Side-chain changes in a minibinder against a DUF2267 domain-containing protein

The site on this DUF2267 domain-containing protein from Chloroflexota posed a problem of mixed chemistry. Its helices presented leucine, methionine, alanine and proline close to charged side chains, so a binder had to cover nonpolar surface while accommodating groups that prefer water. The starting design, a 70-residue minibinder, met the site with two helices.

Target sequence: MGRVINTDSPAKERNQWRRTVAEALRHLMSKKELDDEAKDLAALVVIGLRGISDTIERTVEPWEKRNYYLKADRFRLEWEWSGGAAHRMEATIKADKWQELPAQLAELMPHFADIRITKLMRSPETWAGCYRVLMGK

Starting design: DAVEEAIEIFKRVAKVLEEQIKEMFEKIKNNGGDGDDDDDDDAIEYLYDQFEQLYVLAYYWIVQYLREQQ

Predicted structure:
């Protein structure tokens, strides 16, 4: 339950994942040491990006059933960065190439610039153990 | 040689950050109008703060990683 936002609306689920990733990035930027918490936060970013990406097909499926193919394709293009980023970050983390992650984070940050975080609502429970989950442990 | 590797990684990070900042400015510029809302200015300032912290993070993580490779 803690790492997956369970909702019936893909748009609502996507927005909740977007805020989770944005908060995780805010915490991650404060980490001056690559410790267990930093790795958990990075893993949560990957999990959240996959959460965003997983909502795309559920969003466009009803549109395609009504033959709104252009709308569906435009929406896929708008969000394809999420799946790509998740894939690249996961591969980098699994290869233990943490020195390559900062450049990937730099490419990711502008996608969350519209989210204003005036108060951090997620707690350490949100990311605890995410690295272990990502690595399949 | 480990120092050379660290320098190249930092150059790559710096290049990506510069490109992202430029891309952000181009998006805001292409929105048009002078005197646009304060939300664009706040978003720019927020991203600059986050990119600055990312640069510091990159320094510590890359240096730590390279020290551990020795």
């Amino acid at each position: 339950m803690g790492r997956v936002i369970n909702t019936d609306s893909p748009a609502k689920e996507r927005n909740q994942w977007r805020r989770t990733v944005a908060e995780a990035l805010r915490h991650l930027m404060s980490k001056k040491e690559l410790d267990d918490e930093a790795k958990d936060l990075a893993a949560l970013v990957v999990i959240g990006l996959r959460g965003i990406s997983d909502t795309i097909e559920r969003t466009v499926e009803p549109w395609e059933k009504r033959n709104y193919y252009l709308k569906a394709d435009r929406f896929r293009l708008e969000w394809e960065w999420s799946g790509g980023a998740a894939h690249r970050m996961e591969a980098t983390i699994k290869a233990d190439k943490w020195q390559e992650l900062p450049a990937q984070l730099a490419e990711l940050m502008p996608h969350f610039a519209d989210i204003r975080i005036t108060k951090l609502m997620r707690s350490p429970e949100t990311w605890a153990g995410c690295y272990r989950v990502l690595m399949g442990k | 040689d480990a120092v050379e590797e660290a320098i190249e990684i930092f150059k790559r990070v710096a290049k990506v950050l510069e490109e992202q900042i430029k891309e952000m400015f181009e998006k805001i510029k292409n929105n048009g109008g002078d005197g646009d809302d304060d939300d664009d200015d706040d978003a720019i300032e927020y991203l600059y703060d986050q990119f600055e912290q990312l640069y510091v993070l990159a320094y510590y993580w890359i240096v730590q990683y390279l020290r551990e490779q020795q």

All structures were generated by a model, and all effects on binding were predicted from them rather than measured. Each step was compared with the parent, meaning the best design up to that point, and every change was made in the binder.

Step 1. L57M had a positive predicted effect and was carried forward. In helix 2, methionine kept leucine's contacts with target L28, M29 and P102 and also reached L105, suggesting that a longer, flexible chain fitted this nonpolar patch better. Elsewhere, binder E5 gained a hydrogen bond to target Q99, while binder D42 lost its salt bridge to target R116.

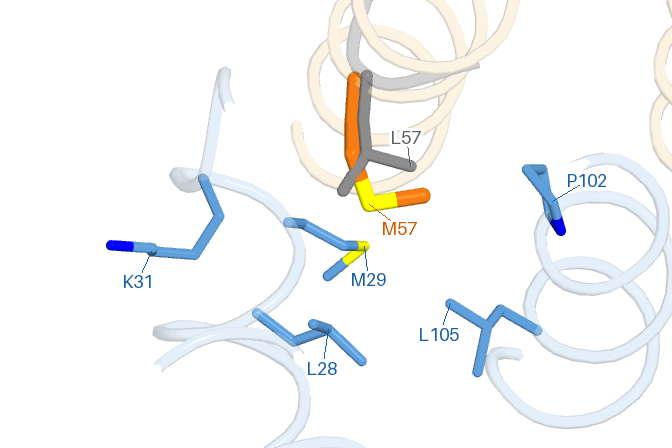
L57M, with the old side chain in gray, the new one in orange, and target L28, M29, K31, P102 and L105 in blue. In every panel, a dashed line is a polar contact in that particular model; the description keeps to bonds found in a majority of the models.

Step 2. Y60A left predicted binding about the same, and the parent was retained. Alanine still met target K32 from helix 2, so the aromatic ring apparently added little.

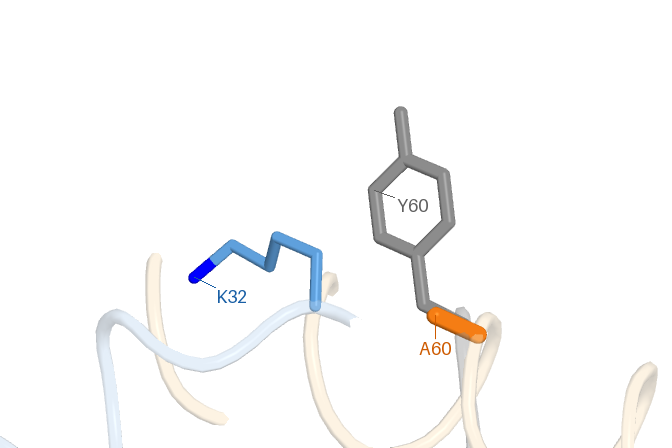
Y60A beside target K32.

Step 3. D42N, L47I, F51Y and L54E together had a large negative predicted effect. The variant could not be placed reliably on the target. In the parent, L54 lay among target M29, P102, L105, A106 and M109. Burying a carboxylate there was a plausible cause, although these helix 2 changes were not separated.

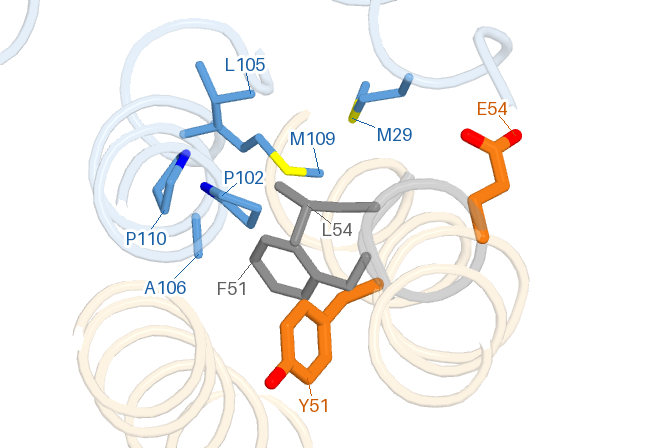
L54E and F51Y laid onto the parent's pose, near target M29, P102, L105, A106 and M109.

Step 4. With V13A, the design was expected to be a weaker binder. Valine in helix 1 had covered target P102 and A103, whereas alanine reached only A103, probably leaving a gap over the proline. Binder E5 also lost its hydrogen bond to target Q99.

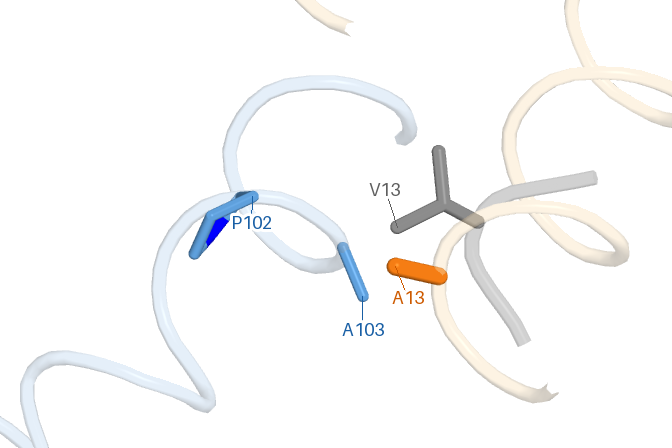
V13A facing target P102 and A103.

Step 5. For A43E with Q64Y, the predicted effect was strongly negative, and no dependable binding position emerged. In the parent, A43 had grazed target R116, and Q64 had formed a hydrogen bond to the backbone of target L34. Either change could have been responsible.

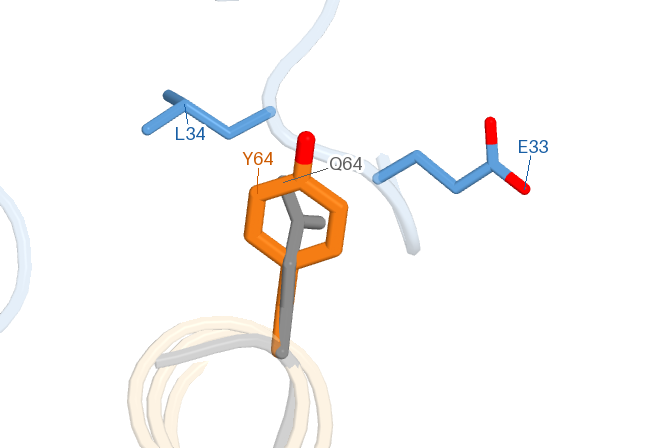
Q64Y near target E33 and L34.

Step 6. Combining D42N, Y46F, F51V and Q64L was expected to give a much weaker binder, whose placement remained uncertain. The changes removed the polar groups through which Y46 and Q64 had bonded to the target backbone at I117 and L34, respectively, and shrank the side chain against target M109. These losses may have added up.

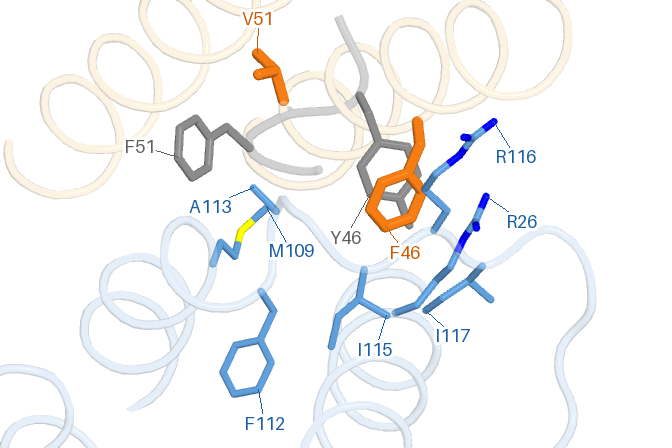
Y46F and F51V with target R26, M109, A113, R116 and I117.

Step 7. Q64Y alone had a negative predicted effect. Tyrosine only brushed target L34 and lost the backbone hydrogen bond, suggesting that glutamine's amide suited this loop better than a ring. The penalty was smaller than in step 5, so A43E had probably contributed there.

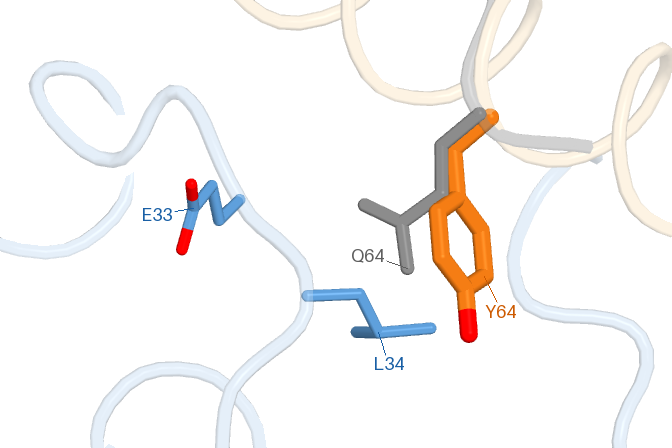
Q64Y alongside target E33 and L34.

Step 8. The predicted effect of D42H with Q53R was roughly neutral, and neither was kept. Histidine made fuller contact with target R116, but binder Y46 lost its hold on target R116 and I117, possibly offsetting that gain. Arginine at 53 remained peripheral, skimming target M29 and S30.

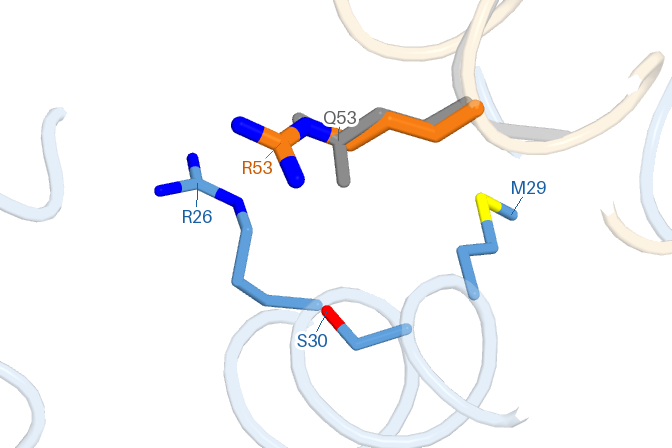
Q53R near target R26, M29 and S30.

Step 9. D42N alone made no appreciable difference to predicted binding and was not adopted. Both acid and amide had only marginal contact with target R116. The charge therefore seemed dispensable, and this change alone was unlikely to explain steps 3 and 6.

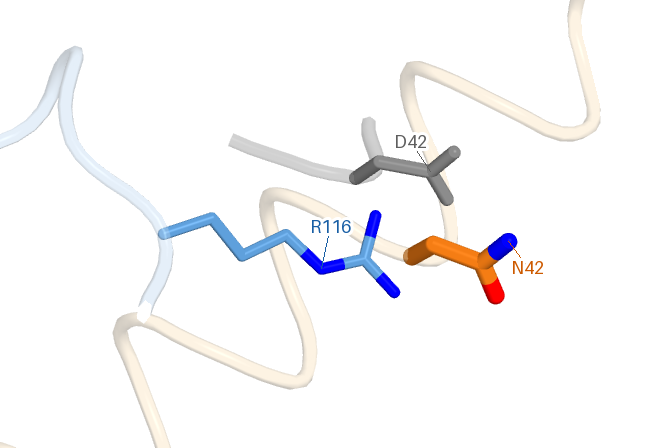
D42N beside target R116.

Step 10. Q20R, D42E, Q50N and Y65F produced a large negative predicted effect. This came despite new salt bridges from R20 to target E107 and from E42 to target R116, while N50 and F65 kept the earlier partners. Binder E5 lost its hydrogen bond to target Q99, and binder Y46 its contact with R116, but the contacts did not explain so large a decline.

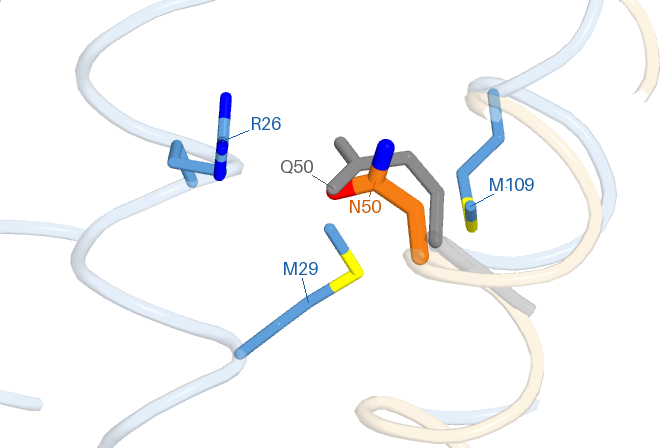
Q50N among target R26, M29 and M109.

Step 11. The design carrying V16I and Q20N was expected to be a stronger binder and became the parent. In helix 1, isoleucine added target A103 to valine's contacts with A106 and E107, while the shorter amide at 20 stayed against target P110. Fuller coverage of the small alanines may have helped, but neither change was tested alone.

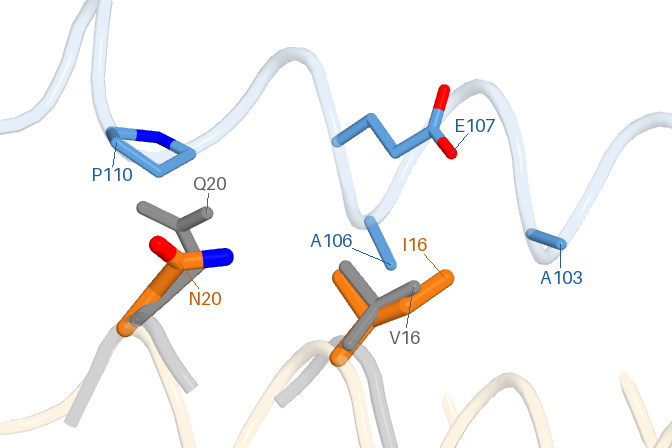
V16I and Q20N facing target A103, A106, E107 and P110.

Step 12. I9Q, E19R, Q50L and F51Y had a positive predicted effect, and all were carried forward. Q9 met target E100 as well as Q99, and R19 formed a salt bridge with target E107 where glutamate had lacked a steady partner. L50 extended its reach from target M109 to R26 and M29, while Y51 remained against M109. Charge pairing and nonpolar coverage were both plausible contributors. Tolerance of Y51 here also strengthened the suspicion against L54E in step 3.

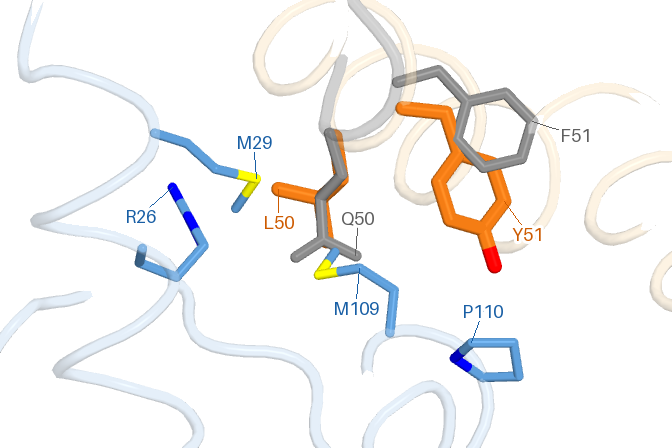
Q50L and F51Y with target R26, M29, M109 and P110.

Step 13. With Q53K, L54F, Y60A and Y65I, a much weaker binder was expected. F54 added target P102 to leucine's contacts, and I65 added target L34 and W98, while K53 and A60 kept the same neighbors. However, binder M57 lost target P102 and L105, and binder W61 lost target L101. The bulky ring at 54 may have displaced these residues, although it was not tested separately.

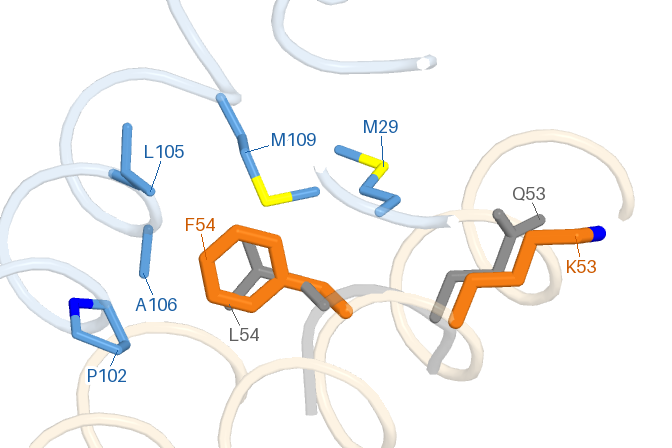
L54F and Q53K near target M29, P102, L105, A106 and M109.

Step 14. The predicted effect of E5R, R12S, N20D and M57L was strongly negative. The changed helix 1 residues all lost steady contact, removing hydrogen bonds to target Q99 and the A106 backbone, along with R12's contact with target A103. Leucine at 57 regained target L28 but gave up L105. The damage was probably shared between the helices.

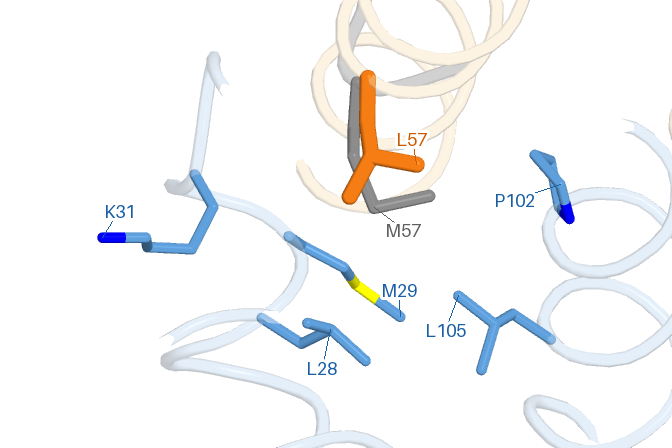
M57L among target L28, M29, K31, P102 and L105.

Step 15. Y65I alone was about neutral in its predicted effect, so the parent stood. Isoleucine reached target L34 and W98 in addition to Q99, but other contacts slipped, including binder M57's with target L105. This change by itself therefore seemed an unlikely cause of the decline in step 13.

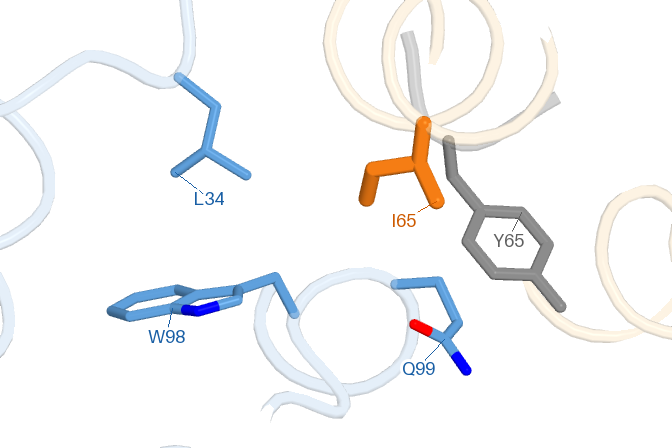
Y65I beside target L34, W98 and Q99.

Step 16. A variant with R12L, Q53R, Y60A and Y65I was expected to bind about as well as the parent and was not kept. L12 and A60 still met target A103 and K32, respectively, and I65 repeated its wider contacts. R53 gained a hydrogen bond to target S30 but approached the like charge of target R26, perhaps canceling the benefit. Tolerance of A60 and I65 together pointed toward L54F or Q53K in step 13.

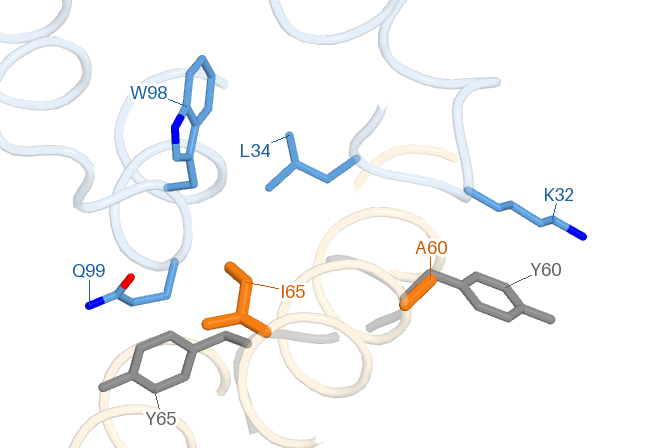
Y65I and Y60A with target K32, L34, W98 and Q99.

Step 17. I16A, Y46M, L50N and Y65G had a large negative predicted effect. A16 and G65 made only glancing contacts, M46 lost tyrosine's hydrogen bonds to target R26 and the I117 backbone, and N50 retained only target M109. The salt bridge from binder R19 to target E107 also disappeared. The interface had thinned in several places, so no single change could be blamed.

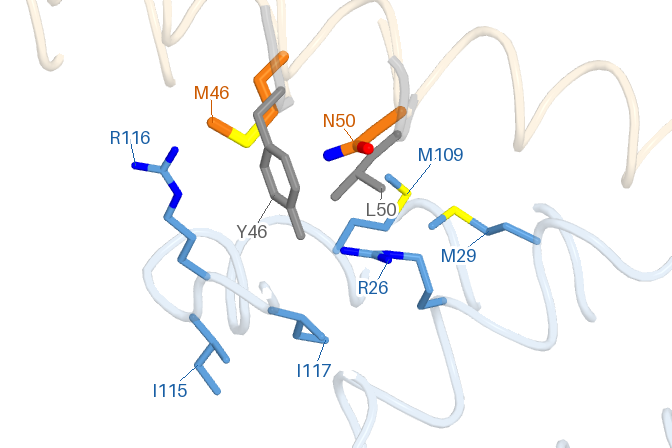
L50N and Y46M near target R26, M29, M109, R116 and I117.

The best design overall came from step 12 and carried I9Q, V16I, E19R, Q20N, Q50L, F51Y and L57M. It was expected to be a much stronger binder than the starting design, and its interface was modeled with confidence.

Final design: DAVEEAIEQFKRVAKILERNIKEMFEKIKNNGGDGDDDDDDDAIEYLYDLYEQLYVMAYYWIVQYLREQQ

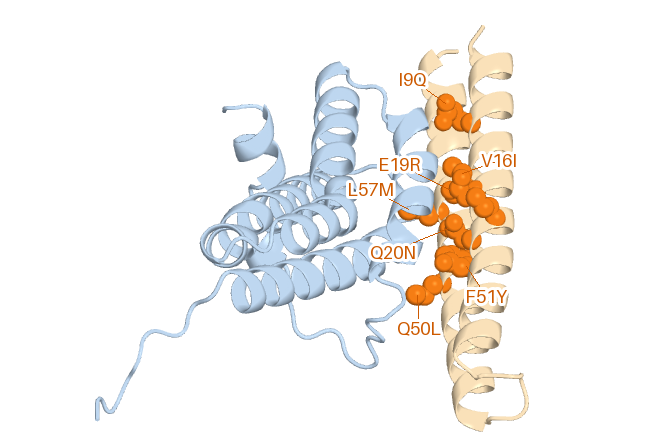
The whole final complex, with the target in pale blue, the binder in pale orange, and side chains that differ from the start as orange spheres.

Against this target, the predictions favored a closely fitted nonpolar center. Binder L50, L54 and M57 covered the patch around target M29, L105 and M109, while binder V13 and I16 covered target P102, A103 and A106. Single changes supported methionine over leucine at 57 and valine over alanine at 13. Binder W61 lay among target L28, L34 and L101 but was never varied.

Around that center, the predictions favored polar groups with specific partners, most directly binder Q64 with the backbone of target L34. Binder Y46 with target R26 and I117, binder R19 with target E107, and binder N20 with target A106 drew support only from combined changes. Binder positions 42, 53, 60 and 65 tolerated some substitutions without predicted gain. The changes to avoid were shrinking V13 and placing tyrosine at 64, and, less certainly, putting a charge or a ring at 54, asparagine at 50, or a residue lacking tyrosine's hydroxyl at 46. New salt bridges or extra contacts did not by themselves ensure stronger predicted binding.